Minibinder replacements against a muconolactone isomerase domain-containing protein

The target is a bacterial muconolactone isomerase domain-containing protein.

Target sequence: MKIIALEKEIESFDPKDFQTHSKDEAMQVWELYKSGLIREIYFRDDKNLSVLVLECKDKSEAREILDTLPMVKNNLIDFEIIPLKAYPGFERLFENHK

Starting binder: NSSRNFSKKQQKAFDEAKKHAKVLAPSIKDKETSAEIQKLLADPDLTYDEFLEIVEVFREAMKGSDNGADLRLLNGIERRVEIILNN

A model of the two together, with the target as the first chain:
Amino acid sequence: MKIIALEKEIESFDPKDFQTHSKDEAMQVWELYKSGLIREIYFRDDKNLSVLVLECKDKSEAREILDTLPMVKNNLIDFEIIPLKAYPGFERLFENHK
Amino acid sequence: NSSRNFSKKQQKAFDEAKKHAKVLAPSIKDKETSAEIQKLLADPDLTYDEFLEIVEVFREAMKGSDNGADLRLLNGIERRVEIILNN
Repeated sequence: MKIIALEKEIESFDPKDFQTHSKDEAMQVWELYKSGLIREIYFRDDKNLSVLVLECKDKSEAREILDTLPMVKNNLIDFEIIPLKAYPGFERLFENHK
Repeated sequence: NSSRNFSKKQQKAFDEAKKHAKVLAPSIKDKETSAEIQKLLADPDLTYDEFLEIVEVFREAMKGSDNGADLRLLNGIERRVEIILNN
């Protein structure tokens, strides 16, 4: 299933930790991208917060995936997790065909 | 001067924004600008209005940055400026 993960701000105890974990964060994001668990990754244009499109089983698995990120493990960032379902409206356009 | 009228929440936000700024300033590519900003941030008499000018320098310097840590540090500064503005 597709799941949107929206990075959200949390209180950071030490902002230097963004630099400390930056390379390991990028490496883990790359591994998750290569494996297909992260399909897409962006920063918002209005704020410097990431947006992930995840491909996994459910919200629980999405939480487990995000918890592997060094910046999540070290309480620098967290995510709002929004499971998605298919848009149902297009099926009505074809009901009368057969 | 404007910091004299700060609430506890605003003063905390300003102090935290300065901590983020001290970490971000060395990432400015222009060494003279970076050194000047670091000197200003080390001054205990730095005003909030002067700090806002430093924030504009960061916004310009981080345009097109590919450094996620720098972008998140700037986001931390901007969020705290917003807290001060709205409280």

All structures and binding effects described here are computed, not measured.

The predicted verdict on N75Q is improved binding over the starting design. In the binder's fourth helix, Asn75 hydrogen bonds to target Glu9 and rests against target Asn48 and Leu49. Gln75 keeps these contacts, adds packing against target Glu9 and Lys47, and hydrogen bonds to the Asn48 backbone. The extra methylene probably lets the same amide group reach further across this polar patch. Binder Arg80 also gains a salt bridge to target Glu11, while binder Glu16 no longer lies near that like charge. This mutant becomes the current lead.

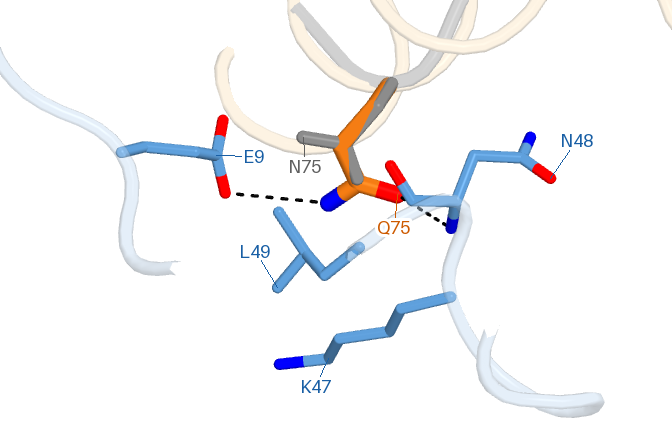
N75Q beside target Glu9, Lys47, Asn48 and Leu49, with the old side chain in gray, the new one in orange and target residues in blue. Here and below, any dashes link polar atoms that lie close in one sampled model; the text counts only contacts that most of the models share.

Binding is modelled for K19I, which neither helps nor hurts appreciably. Lys19, in the binder's first helix, only grazes target Pro15, whereas isoleucine packs against it. Binder Glu16 also returns to the vicinity of target Glu11. The added nonpolar contact appears to bring little net benefit, and the current lead keeps Lys19.

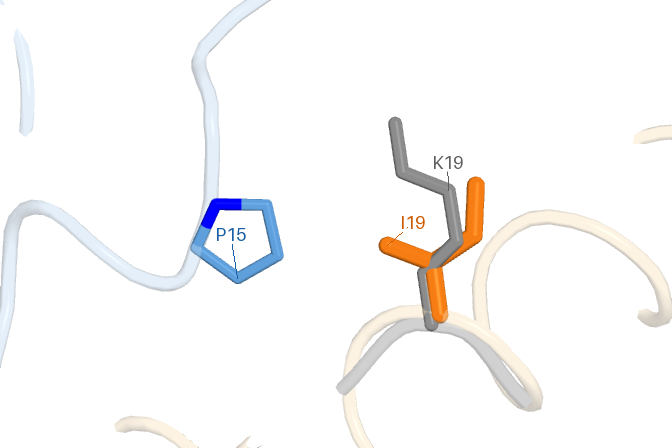
K19I beside target Pro15.

The sequence containing L73A/R79W is predicted to bind the target much more loosely. In the fourth helix, binder Leu73 covers target Pro15 and Phe18, but alanine scarcely reaches Phe18. Binder Trp79 lies along target Glu9, Ile10 and Glu11, without the salt bridge that Arg79 makes to Glu11. Binder Val23 also loses its hold on target Gln19, and new contacts elsewhere do not compensate. Lost hydrophobic bulk and lost charge are both plausible causes, and neither replacement is kept.

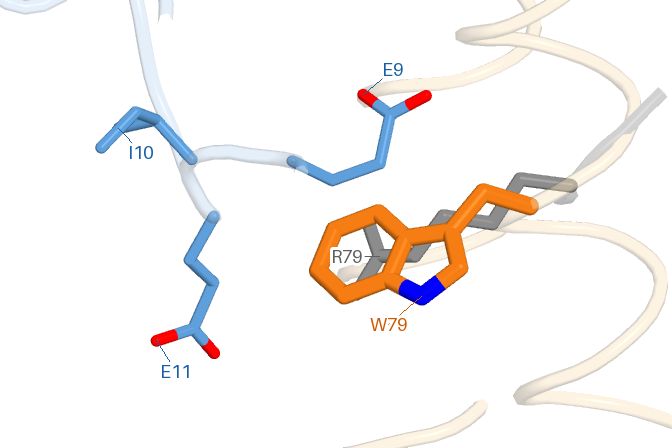
R79W beside target Glu9, Ile10 and Glu11.

For R80V, the computed verdict is sharply reduced binding. Arg80, in the binder's fourth helix, pairs with target Glu11, which a short, uncharged valine cannot do. The mutant has no reliable placement on the target, so its contacts are unknown, but the result suggests that positive charge near this acidic loop matters. Arg80 stays.

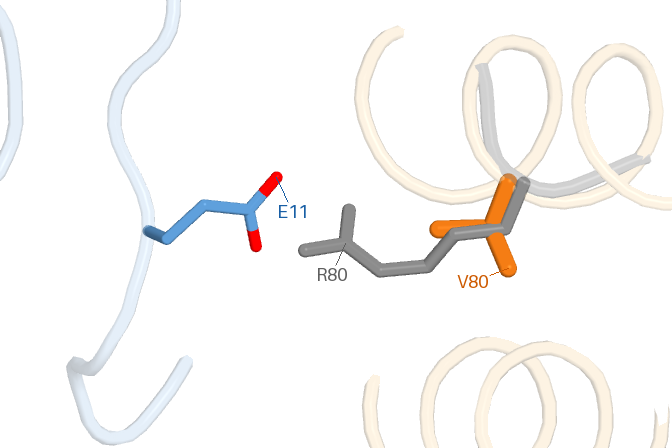
R80V laid onto the earlier design's pose, beside target Glu11.

Binding is evaluated for H20F, which is predicted to help. His20, in the binder's first helix, contacts target Pro15. Phenylalanine keeps that contact and extends to target Phe13, and its nonpolar ring probably suits these hydrophobic neighbours better than the polar imidazole does. The gain comes even though binder Glu16 again sits near target Glu11. This mutant becomes the current lead, carrying H20F and N75Q.

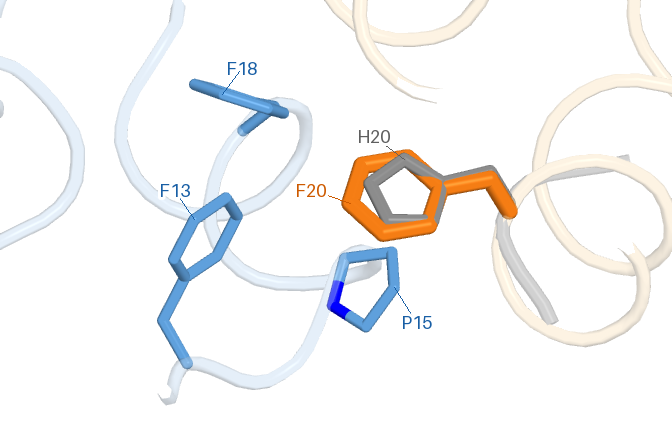
H20F beside target Phe13, Pro15 and Phe18.

The sequence containing F20M/R72H is expected to bind far more loosely. Binder Met20 still touches target Phe13 and Pro15. In the fourth helix, binder Arg72 forms a salt bridge with target Glu7 and lies against Phe18 and Met71, whereas histidine offers Glu7 a hydrogen bond and no longer reaches Met71. Binder Arg80 also trades its salt bridge with target Glu11 for a backbone hydrogen bond. The contacts point more toward position 72, but the replacements are not separated, and both are dropped.

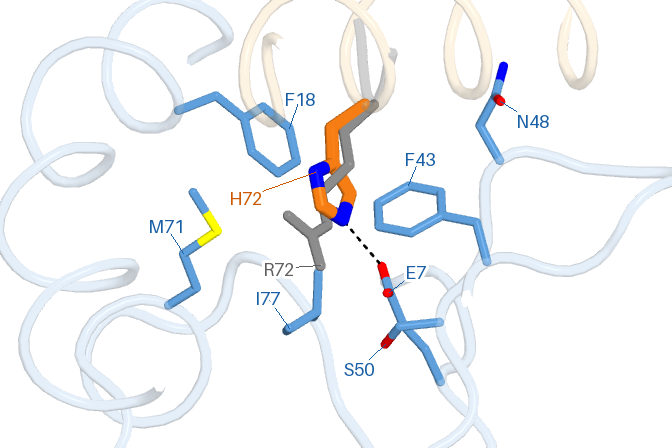
R72H among target Glu7, Phe18, Phe43, Asn48, Ser50, Met71 and Ile77.

The verdict on F20W is a large fall in predicted binding. Binder Trp20 retains the contacts with target Phe13 and Pro15 and adds Phe18. However, packing is lost between binder Val23 and target Gln19, and between binder Gln75 and target Lys47. The larger ring may gain its local contact by disturbing the fit elsewhere. The current lead keeps Phe20.

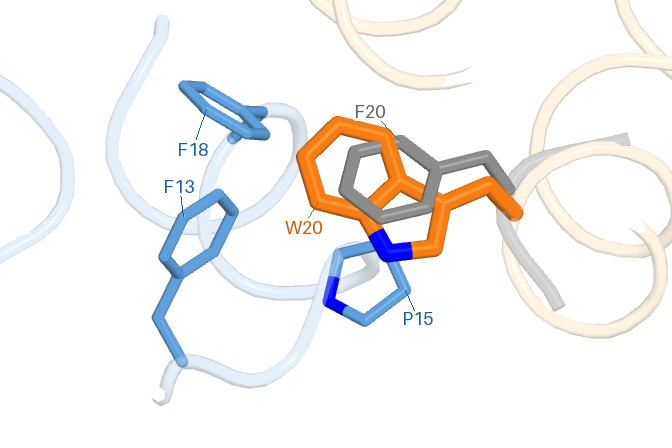
F20W beside target Phe13, Pro15 and Phe18.

Binding is computed for Q75N/R79M, which hurts it severely. Back at asparagine, binder position 75 still touches target Asn48 and Leu49, but gives up its hydrogen bonds and its packing against Glu9 and Lys47. Binder Met79 stays against target Glu9, yet neither it nor binder Arg80 forms a salt bridge with Glu11. The loss probably reflects this thinner polar network, and the mutant is set aside.

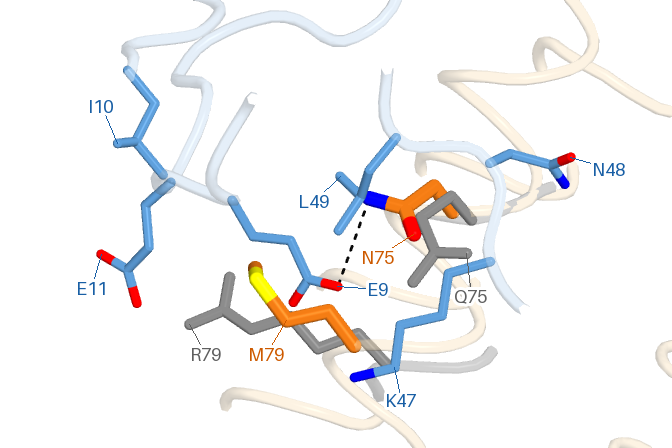
Q75N/R79M beside target Glu9, Ile10, Glu11, Lys47, Asn48 and Leu49.

With V23S/L71V, the sequence is predicted to bind much more weakly. In the current lead, Val23 of the first helix sits against target Pro15, Lys16 and Gln19, with a backbone hydrogen bond to Gln19. Binder Leu71, in the fourth helix, meets target Phe43 and Asn48. Both replacements remove nonpolar surface, a possible cause, but the mutant yields no dependable bound structure to check this against. Neither is kept.

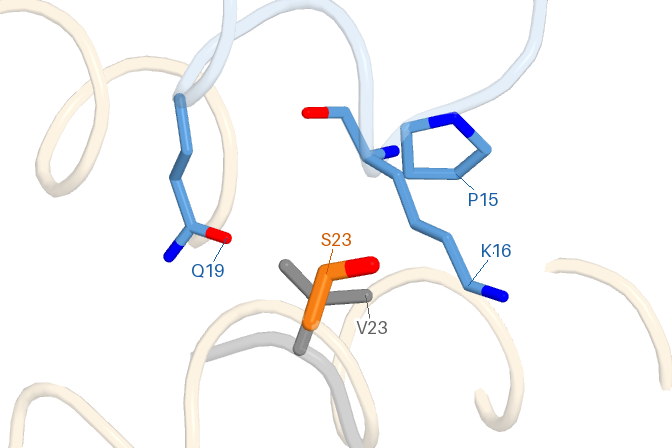
V23S beside target Pro15, Lys16 and Gln19.

The modelled verdict on L71T/R72L is greatly reduced binding. Threonine at binder position 71 offers target Phe43 less hydrophobic surface, and leucine at 72 cannot pair with the charge of target Glu7. These are inferences from the current lead's contacts, since the mutant's position on the target is uncertain. The pair is discarded.

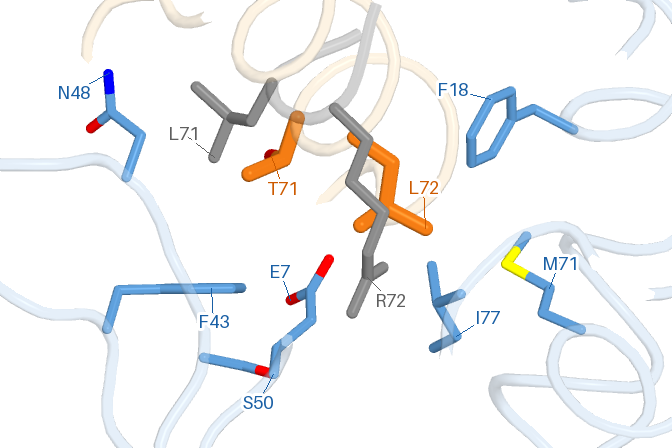
L71T/R72L among target Glu7, Phe18, Phe43, Asn48, Ser50, Met71 and Ile77.

Binding is evaluated for L71I/R72P, which is expected to hurt it badly. Isoleucine keeps binder position 71 hydrophobic, though with a different shape. Proline at 72 removes the partner of target Glu7 and, lacking a backbone NH, may distort the fourth helix. No trustworthy complex emerges to show which effect dominates, and the current lead stands.

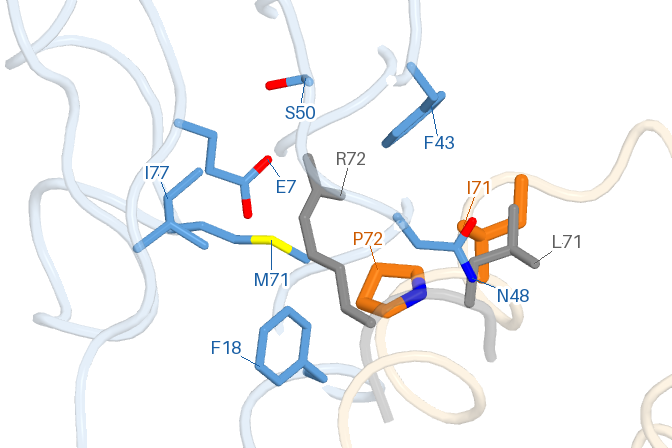
L71I/R72P among target Glu7, Phe18, Phe43, Asn48, Ser50, Met71 and Ile77.

The sequence containing F20V binds more loosely in the prediction. Binder Val20 touches target Pro15 but falls short of Phe13. Binder Val23 also stops packing against target Gln19, and binder Arg80 loses its salt bridge to target Glu11. Taken with histidine and tryptophan, this suggests that position 20 needs enough nonpolar reach for Phe13 without excess bulk. Phe20 is retained.

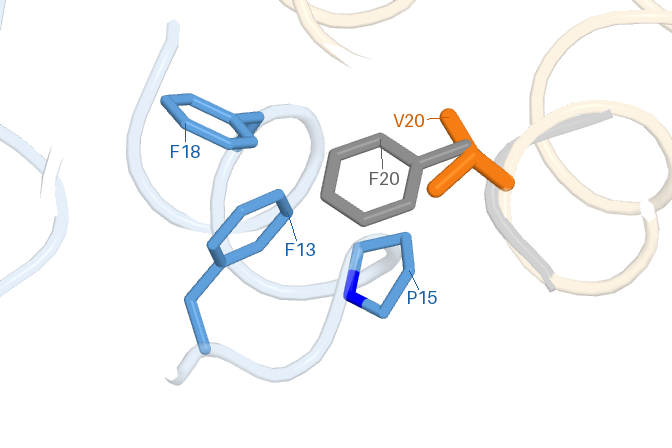
F20V beside target Phe13, Pro15 and Phe18.

On Q75N/G76H, the predicted verdict is much weaker binding. Binder Asn75 hydrogen bonds to target Asn48 but loses Glu9, Lys47 and Leu49. Next to it, binder Gly76 only brushes target Glu9, while histidine there reaches target Phe18. Binder Arg79 exchanges packing against target Glu9 for a salt bridge, and binder Phe20 parts from target Phe13. The added bulk may shift the interface, but its effect cannot be separated from the shortening at 75. Neither replacement goes forward.

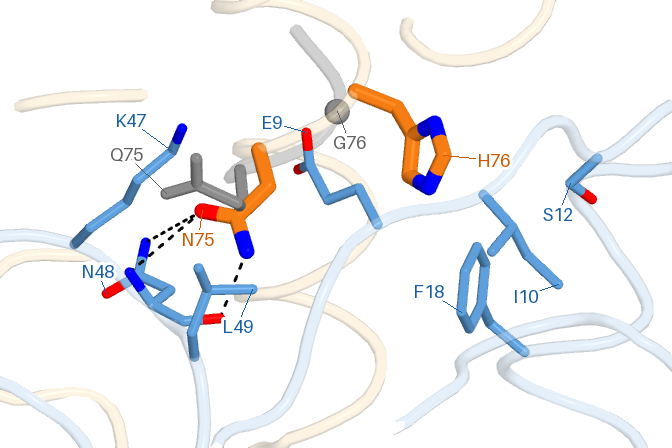
Q75N/G76H beside target Glu9, Ile10, Ser12, Phe18, Lys47, Asn48 and Leu49.

Binding is modelled for R79M alone, which hurts it. Methionine preserves the packing against target Glu9, but the salt bridges from binder positions 79 and 80 to target Glu11 disappear, as does the packing of binder Gln75 against Glu9. A long side chain seems insufficient without the charge. The predicted loss is smaller than for Q75N/R79M, consistent with a separate contribution from Gln75. Arg79 stays.

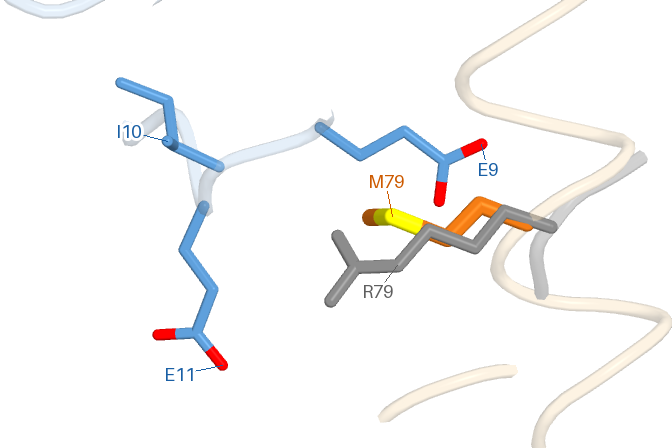
R79M beside target Glu9, Ile10 and Glu11.

The sequence containing N67D/D70N is predicted to bind the target more tightly. Asn67, in a binder loop, has no consistent target contact, and aspartate there just skims target Ser22. Binder position 70, in the fourth helix, has only a glancing contact with target Gln19 before and after. The swap moves a negative charge from helix to loop, but the contacts do not explain the gain. Both replacements join the current lead.

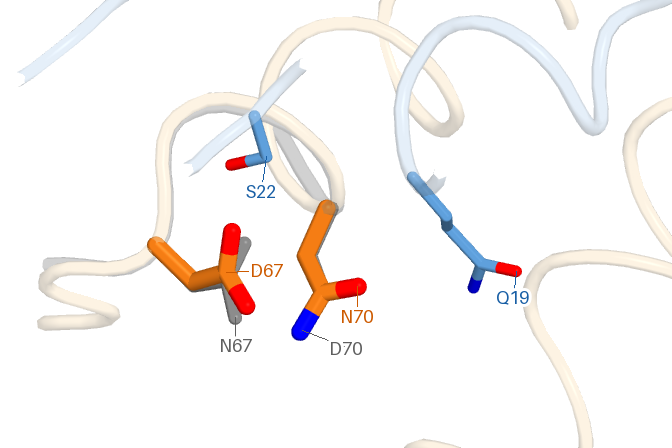
N67D/D70N beside target Gln19 and Ser22.

The computed verdict on V23D is steeply reduced binding. The replacement puts a carboxylate where binder Val23 fits against target Pro15, Lys16 and Gln19. Although that lysine might seem a useful partner, stripping water from aspartate probably costs more than any pairing returns. The mutant cannot be placed on the target with confidence, and Val23 stays.

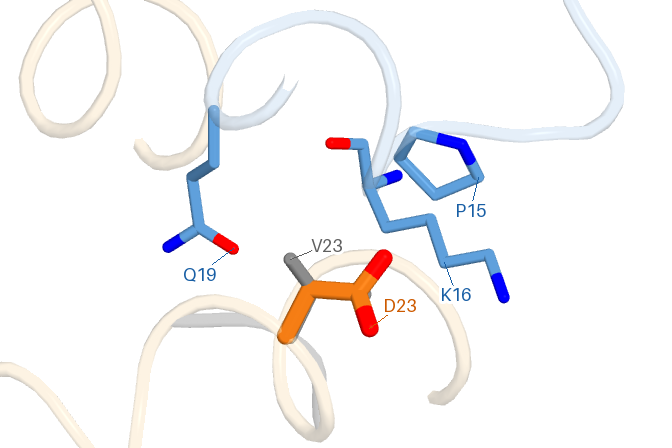
V23D beside target Pro15, Lys16 and Gln19.

Binding is evaluated for V23S/L74V, which is predicted to hurt it greatly. Binder Ser23 keeps the contact with target Pro15 and the backbone hydrogen bond to Gln19, and adds a hydrogen bond to the Lys16 backbone, but no longer packs against Lys16 or Gln19. Binder position 74, in the fourth helix, hardly meets target Asn48 as either leucine or valine. Lost packing at 23 would fit the other polar replacements there, though valine at 74 could also weaken the helix. Neither is kept.

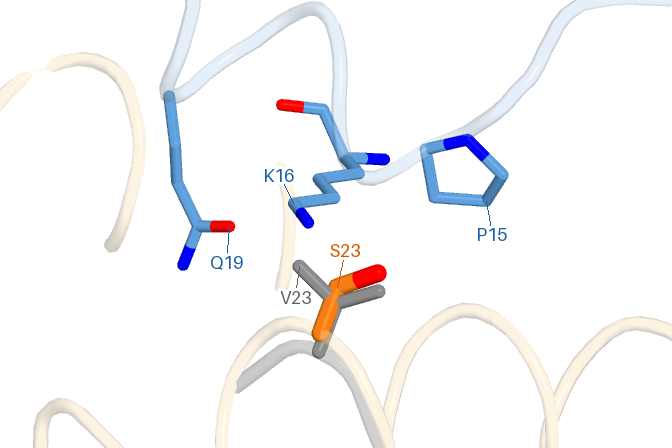
V23S beside target Pro15, Lys16 and Gln19.

The best design overall carries H20F/N67D/D70N/N75Q. It is predicted to bind far better than the starting design, and its interface is modelled with confidence.

Final binder: NSSRNFSKKQQKAFDEAKKFAKVLAPSIKDKETSAEIQKLLADPDLTYDEFLEIVEVFREAMKGSDDGANLRLLQGIERRVEIILNN

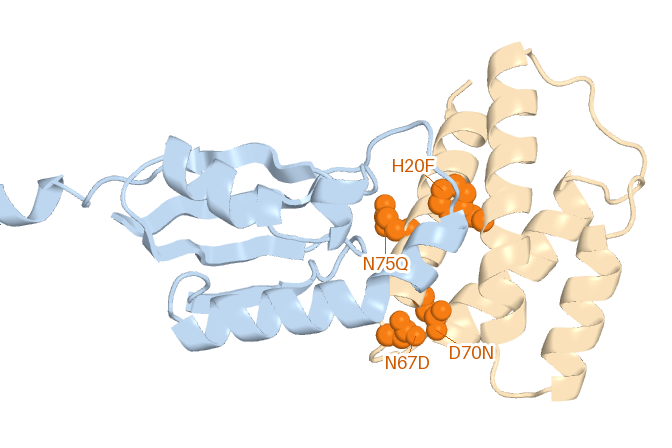
The whole final complex, with the target in pale blue, the binder in pale orange and side chains that differ from the start as orange spheres.

The predictions favor a binder that covers the target surface around Phe13, Pro15, Phe18 and Gln19 with nonpolar side chains: phenylalanine at binder position 20 and valine at 23, alongside Ala69 and Leu73, with binder Leu71 against target Phe43. They also favor long polar or positive side chains facing the target's glutamates, with binder Arg72 at Glu7, Gln75 spanning Glu9 and the target's Asn48 loop, and Arg79 and Arg80 at Glu11. Binder Asp67 and Asn70 are favored as a pair. Support for binder positions 71, 72 and 73 comes only from combined replacements, and for Ala69 only from its contacts. The predictions argue against polar residues at 23, a much smaller or larger side chain at 20, shortening Gln75, and removing any of these interface arginines.